# Nanobody replacements against human TLR5

The target was human Toll-like receptor 5 (TLR5), the innate immune receptor for bacterial flagellin.

Target sequence: YKYDAYLCFSSKDFTWVQNALLKHLDTQYSDQNRFNLCFEERDFVPGENRIANIQDAIWNSRKIVCLVSRHFLRDGWCLEAFSYAQGRCLSDLNSALIMVVVGSLSQYQLMKHQSIRGFVQKQQYLRWPEDLQDVGWFLHKLSQQI

Starting nanobody: EVQLVESGGGLVQPGGSLRLSCAASGFTFSDYAMGWFRQAPGQEREFVALISWSGGSTDYSDSAKGRFTISRDNAKNTVYLQMNSLKPEDTGVYFCAAVEYILDSSGTYDYWGQGTQVTVSS

Modelled complex:
Amino acid sequence: YKYDAYLCFSSKDFTWVQNALLKHLDTQYSDQNRFNLCFEERDFVPGENRIANIQDAIWNSRKIVCLVSRHFLRDGWCLEAFSYAQGRCLSDLNSALIMVVVGSLSQYQLMKHQSIRGFVQKQQYLRWPEDLQDVGWFLHKLSQQI
Amino acid sequence: EVQLVESGGGLVQPGGSLRLSCAASGFTFSDYAMGWFRQAPGQEREFVALISWSGGSTDYSDSAKGRFTISRDNAKNTVYLQMNSLKPEDTGVYFCAAVEYILDSSGTYDYWGQGTQVTVSS
């Protein structure tokens, strides 16, 4: 695989993703970090079809991390990417799709979205912690799953 | 349009108490962690207190611990800072701030209020 993980998130969450995840996980942010990550704002080919970029990112990445926020759920491209990544996971015996819920989304709110409903019903997701003291432990746990 | 409007500042004697309020509008308040910061003249803005979006987790600076209490009312879109045992060192402009999701107390916040003056002196 070209990448350890593709990070799929709404562009509205980019500042948070950069500060919370990329600065701690991505090797291009620090040579002390562990993972070669892929995300749209840096790694997508300008002028290429957006669906083609998403499909290439999913197939060239060992893991797909979907950062499911309120903004993610309102973005048709993010939901398409989630559905496409599920299709890859069904053809691959190892689960490559990691779902991370970010923000104050309840299970009821998540269940409204058909694209993610299977993961939500099985409680097959991580939740970004509400407690600041748990952030370091969460990053370690996420790193173990990648 | 996002607005954070602080109130409740004023002049108080050492040992006194004040309750600051910050009314928020223009965003989904229950998605945001809220913080209080303060700035004395000629000083950098310093962290005072932070509360998570549900109110389930709080953090305080060393100078605020045991004297100040941050709280929030998501039905009223308001965050509070109860300040007890006030000292002259607590004098400054107090700012309300909002950030989507928890990061840390580093002061990287999306929105800031205009501030309310707190003066602890004779």

The site on TLR5 combined a helical patch (D13, T15, W16, N19, A20), the segments S69 to H71 and V102 to S104, and a stretch from W128 to V135 containing the acidic pair E130 and D131. Numbering is sequential along each chain and follows no antibody scheme. All structures and binding outcomes here were computed, not measured.

Each mutant was made from and compared with the reference, the best design up to that point, initially the starting nanobody. All replacements were in the binder.

## Mutant 1: W53E and L103M

W53 in CDR2 lay against target G103, S104 and E130, hydrogen bonding to the last, while L103 in CDR3 rested on target W16 and A20. Replacing both was computed to be about neutral, and the reference stayed.

E53 lost the ring's contacts and brought a like charge near target E130, and M103 touched only W16. Gains elsewhere, including a hydrogen bond from binder D59 to target Q133, may have compensated.

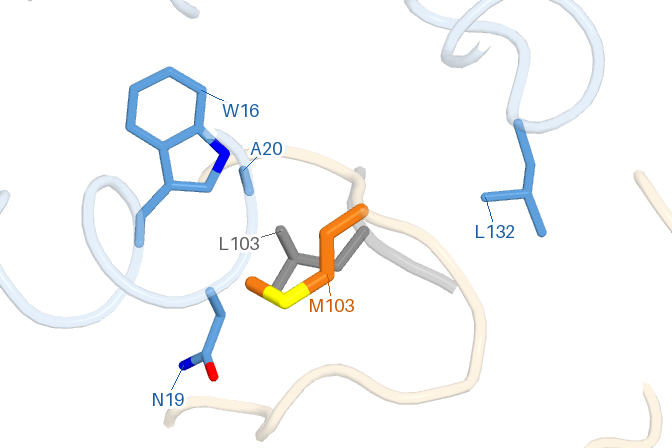
L103M beside target W16, N19 and A20, with the old side chain gray, the new one orange and target residues blue. Dashes in these pictures mark polar contacts in a single prediction; the description keeps to bonds found in a majority of the models.

## Mutant 2: S54R and L103Y

S54 in CDR2 hydrogen bonded to target E130 through backbone and side chain, and L103 contacted target W16 and A20. The pair was predicted to stabilize the complex and was carried forward.

R54 formed a salt bridge with E130. Y103 kept the leucine's contacts and also reached target N19 with a hydrogen bond. A larger, polar-tipped ring plausibly suited this helix, although neither replacement was tested alone.

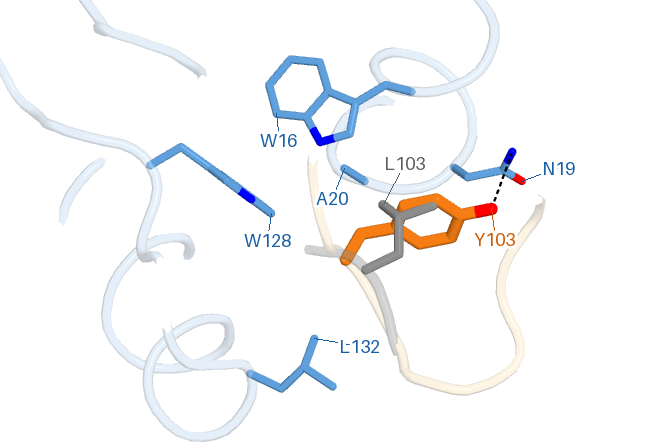
L103Y with target W16, N19, A20, W128 and L132.

## Mutant 3: A33R, R54S and V99I

A33 in CDR1 and V99 in CDR3 had no consistent target partners, whereas R54 paired with target E130. The calculation strongly disfavored this combination.

The nanobody could not be placed reliably, so no contacts explained the result. Added bulk near the loop bases may have disturbed their shape.

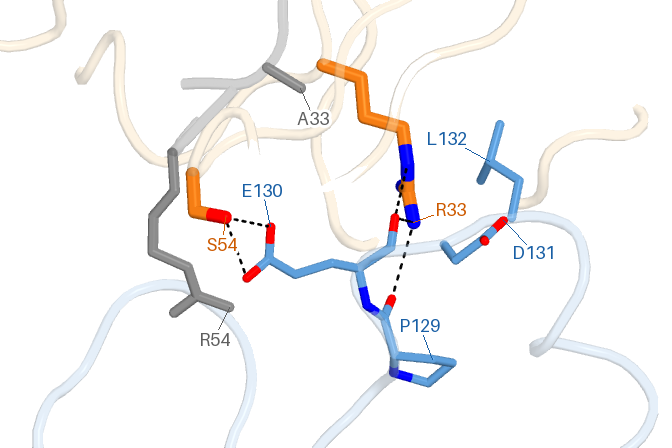
A33R and R54S with target P129 to L132.

## Mutant 4: R54S and S57R

In CDR2, R54 held its salt bridge to target E130, and S57 sat against E130 and D131. Moving the arginine from 54 to 57 was computed to be slightly unfavorable.

S54 recovered its hydrogen bonds, and R57 formed a salt bridge with target D131. That bridge may not have repaid the cost of desolvating and ordering a long side chain.

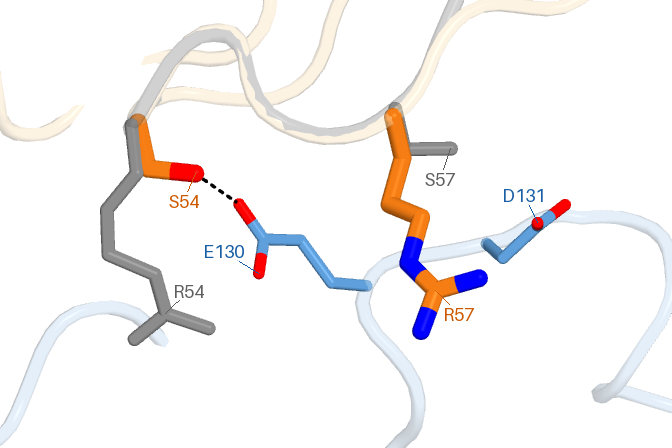
S57R and R54S beside target E130 and D131.

## Mutant 5: R54S and Y109F

R54, the partner of target E130, was replaced together with Y109, a CDR3 residue without lasting target contact. The calculation slightly favored this mutant, which became the reference.

S54 again hydrogen bonded to E130, and F109 stayed off the target. Binder L50 and W53 lost contact with target L132 and G103, respectively. These changes did not explain the gain, but the arginine appeared dispensable.

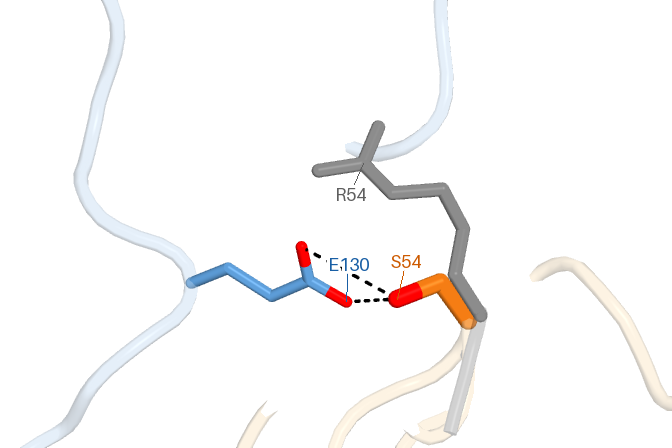
R54S next to target E130.

## Mutant 6: W53D and G55H

W53 leaned on target S104 and E130, while nearby G55 only grazed E130. These replacements were predicted to destabilize the complex greatly.

D53 hydrogen bonded to S104 and H55 to E130, but D53 also put negative charge near E130, which lost its bonds to binder S52 and the S54 backbone. Repulsion alone was a doubtful explanation, since mutant 1 had tolerated glutamate at 53. The shorter acid or the loss of glycine's flexibility may have distorted CDR2.

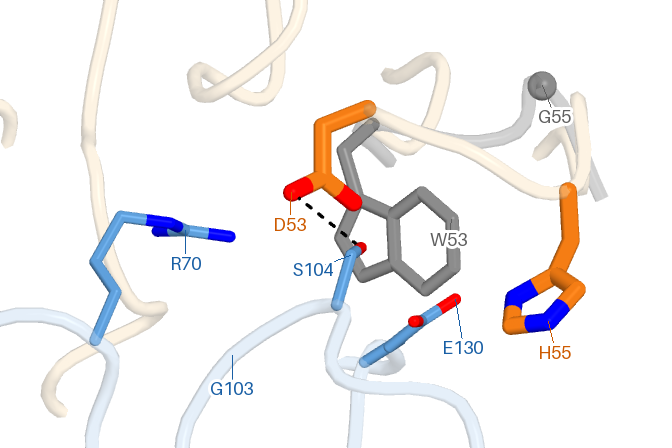
W53D and G55H with target R70, G103, S104 and E130.

## Mutant 7: D59K and F109Y

D59 in CDR2 brushed target L132 and Q133, and F109 had no regular partner. The result was computed to be slightly favorable, giving a new reference that differed from the start by D59K and L103Y.

K59 only skimmed L132, Y109 remained uninvolved, and binder L50 regained contact with L132. Reversing a charge near the target's acidic pair might have helped, though no salt bridge appeared.

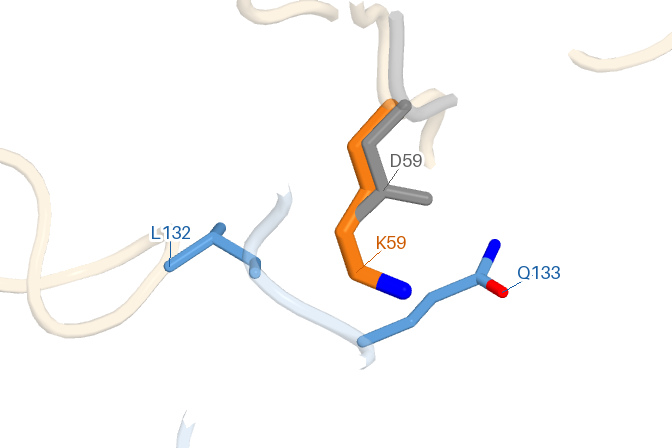
D59K near target L132 and Q133.

## Mutant 8: K59D and E100S

K59 made marginal contact with target L132, and E100 in CDR3 hydrogen bonded to target H71. This mutant was heavily disfavored by the calculation.

D59 settled against L132, while S100 lost the H71 bond and scarcely reached target G103. Earlier references had accommodated D59, so the short, uncharged serine was the likelier cause.

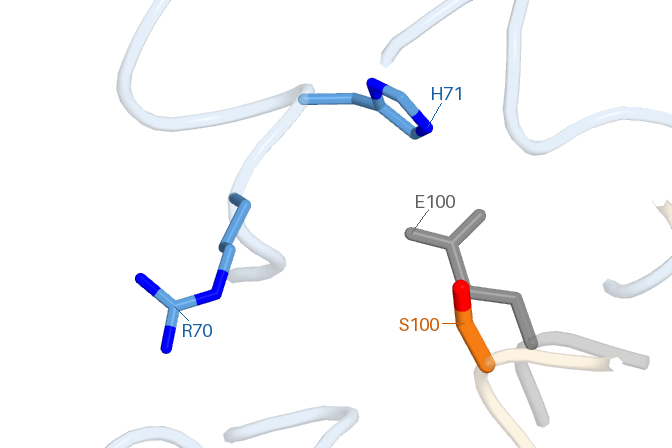
E100S with target R70 and H71.

## Mutant 9: K59D and E100Q

Here glutamine replaced E100, the partner of target H71, and aspartate again replaced K59 at the edge of target L132. The combination was computed to be unfavorable.

D59 stayed peripheral, and Q100 only brushed target W16 and H71. Because glutamine is about as long as glutamate, the result suggested that negative charge mattered near target R70 and H71.

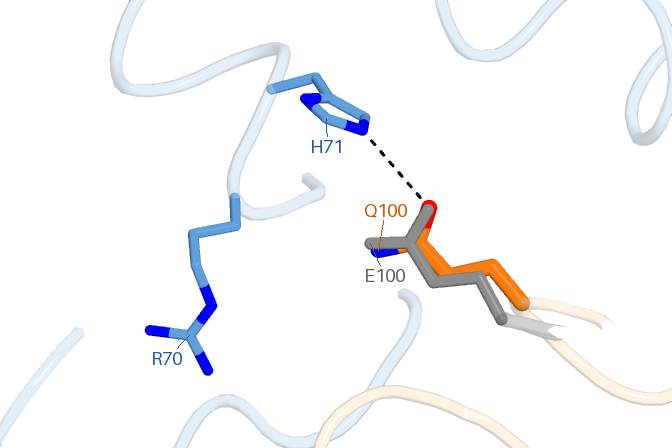
E100Q with target R70 and H71.

## Mutant 10: S57T and K59Y

S57 rested against target D131, and K59 lightly touched target L132. Their replacement was predicted to destabilize the complex slightly.

T57 kept the D131 contact. Y59 lay against L132 and hydrogen bonded to its backbone and to D131. The richer contacts did not account for the small loss.

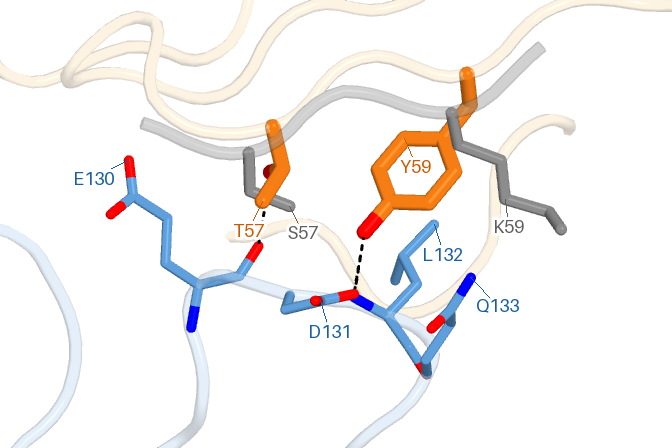
K59Y and S57T with target E130 to Q133.

## Mutant 11: S30D and K59D

S30 in CDR1 and K59 made only glancing contact with target S104 and L132, respectively. The calculation found little difference, and the reference was retained.

Both aspartates remained at the margin. This suggested that K59D cost little in itself.

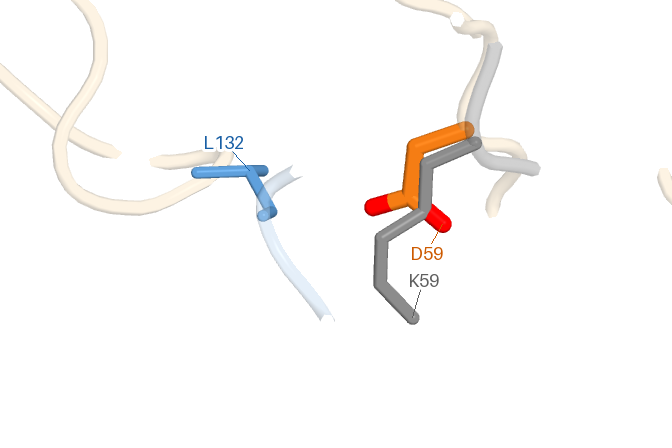
K59D near target L132.

## Mutant 12: K59D and E100D

E100, bonded to target H71, was shortened by one methylene, while K59 beside target L132 returned to aspartate. The pair was computed to be highly unfavorable.

D59 still hardly met L132. D100 exchanged the H71 bond for close contact and a salt bridge with target R70. Charge alone thus seemed insufficient, and glutamate's reach probably mattered too.

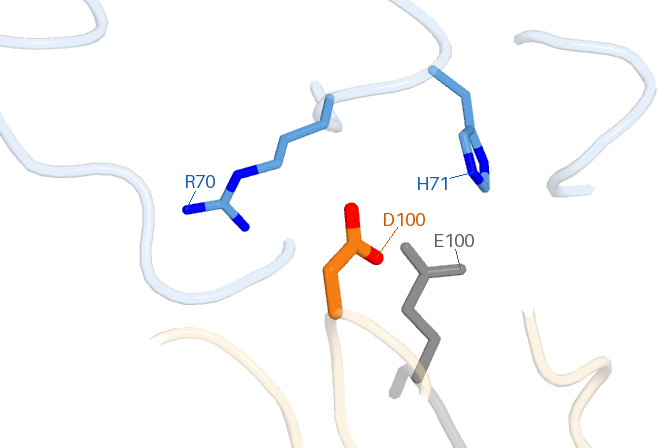
E100D with target R70 and H71.

## Mutant 13: A33Y, K59D, S105A, S106T and T108L

A33 and the CDR3 residue S106 had no persistent target contacts. K59 and S105 grazed target L132, and T108 grazed target T15. Together the replacements were predicted to stabilize the complex, and all entered the reference.

Y33 lay against target E130 and hydrogen bonded to its backbone, L108 rested on T15, and binder Y101 gained contact with target S69. D59, A105 and T106 had little or no target contact. Binder E100 lost its H71 bond, and Y103 lost contact with target W16. The new packing by Y33 and L108 was a plausible source of the gain, but neither was isolated.

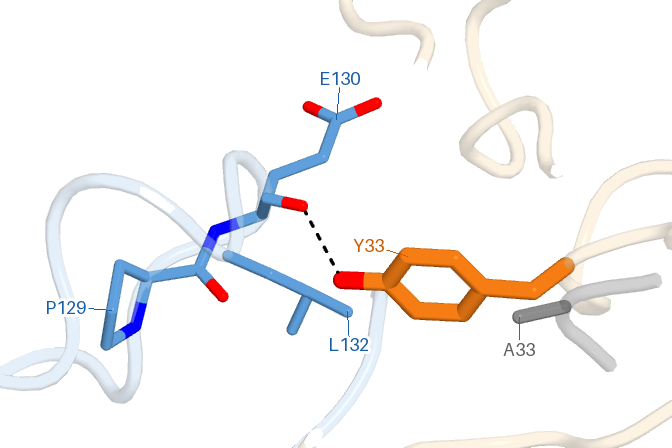
A33Y with target P129, E130 and L132.

## Mutant 14: G35A, G107Q and L108E

G35 in CDR1 and G107 in CDR3 lacked regular partners, while L108 contacted target T15. The predicted stability was essentially unchanged, and the reference stood.

None of the new residues engaged the target consistently. Binder Y101 traded its contacts with target D13 for a bond to the R70 backbone, and binder I102 and Y103 gained contacts with target W16. This rearrangement may have offset the loss at T15.

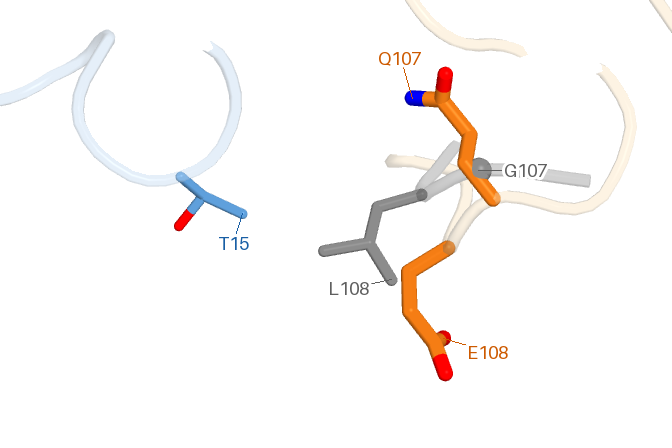
L108E and G107Q with target T15.

## The design with A33Y, L103Y, S105A, S106T and T108L

Mutant 13 was the best overall, strongly favored over the start by the calculation, and its interface was predicted with confidence.

Final sequence: EVQLVESGGGLVQPGGSLRLSCAASGFTFSDYYMGWFRQAPGQEREFVALISWSGGSTDYSDSAKGRFTISRDNAKNTVYLQMNSLKPEDTGVYFCAAVEYIYDATGLYDYWGQGTQVTVSS

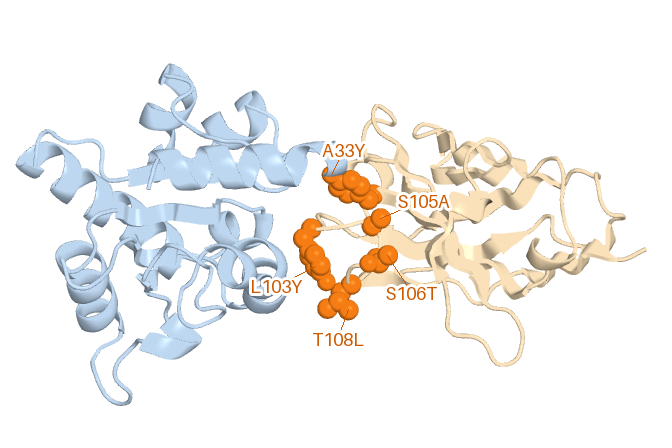
The final complex, with the target pale blue, the binder pale orange and side chains that differ from the start as orange spheres.

## What TLR5 wants from a binder

Around target E130 and D131, the predictions favored neutral hydrogen bond donors. Binder S52, S54 and Y33 bonded to E130 and S57 to D131, with W53 covering target G103, S104 and E130. Arginine in this region gave no consistent benefit.

Near target R70 they favored acids, with binder D31 and E100 both forming salt bridges to it in the final model. Position 100 appeared to need glutamate's charge and length, although its bond to H71 was dispensable.

Aromatic and aliphatic side chains carried the rest of the modelled interface. Binder Y101 spanned target D13, W16, S69, V102 and G103, and Y103 covered target N19 and A20. Binder L50 and I102 met target L132, and the I102 backbone bonded to target W128. Leucine at binder 108 fitted against target T15 but seemed optional.

The predictions argued against serine, glutamine or aspartate at 100, against W53D with G55H, and against the combination of A33R, R54S and V99I. Extra hydrogen bonds or salt bridges alone did not reliably signal a more favorable predicted complex.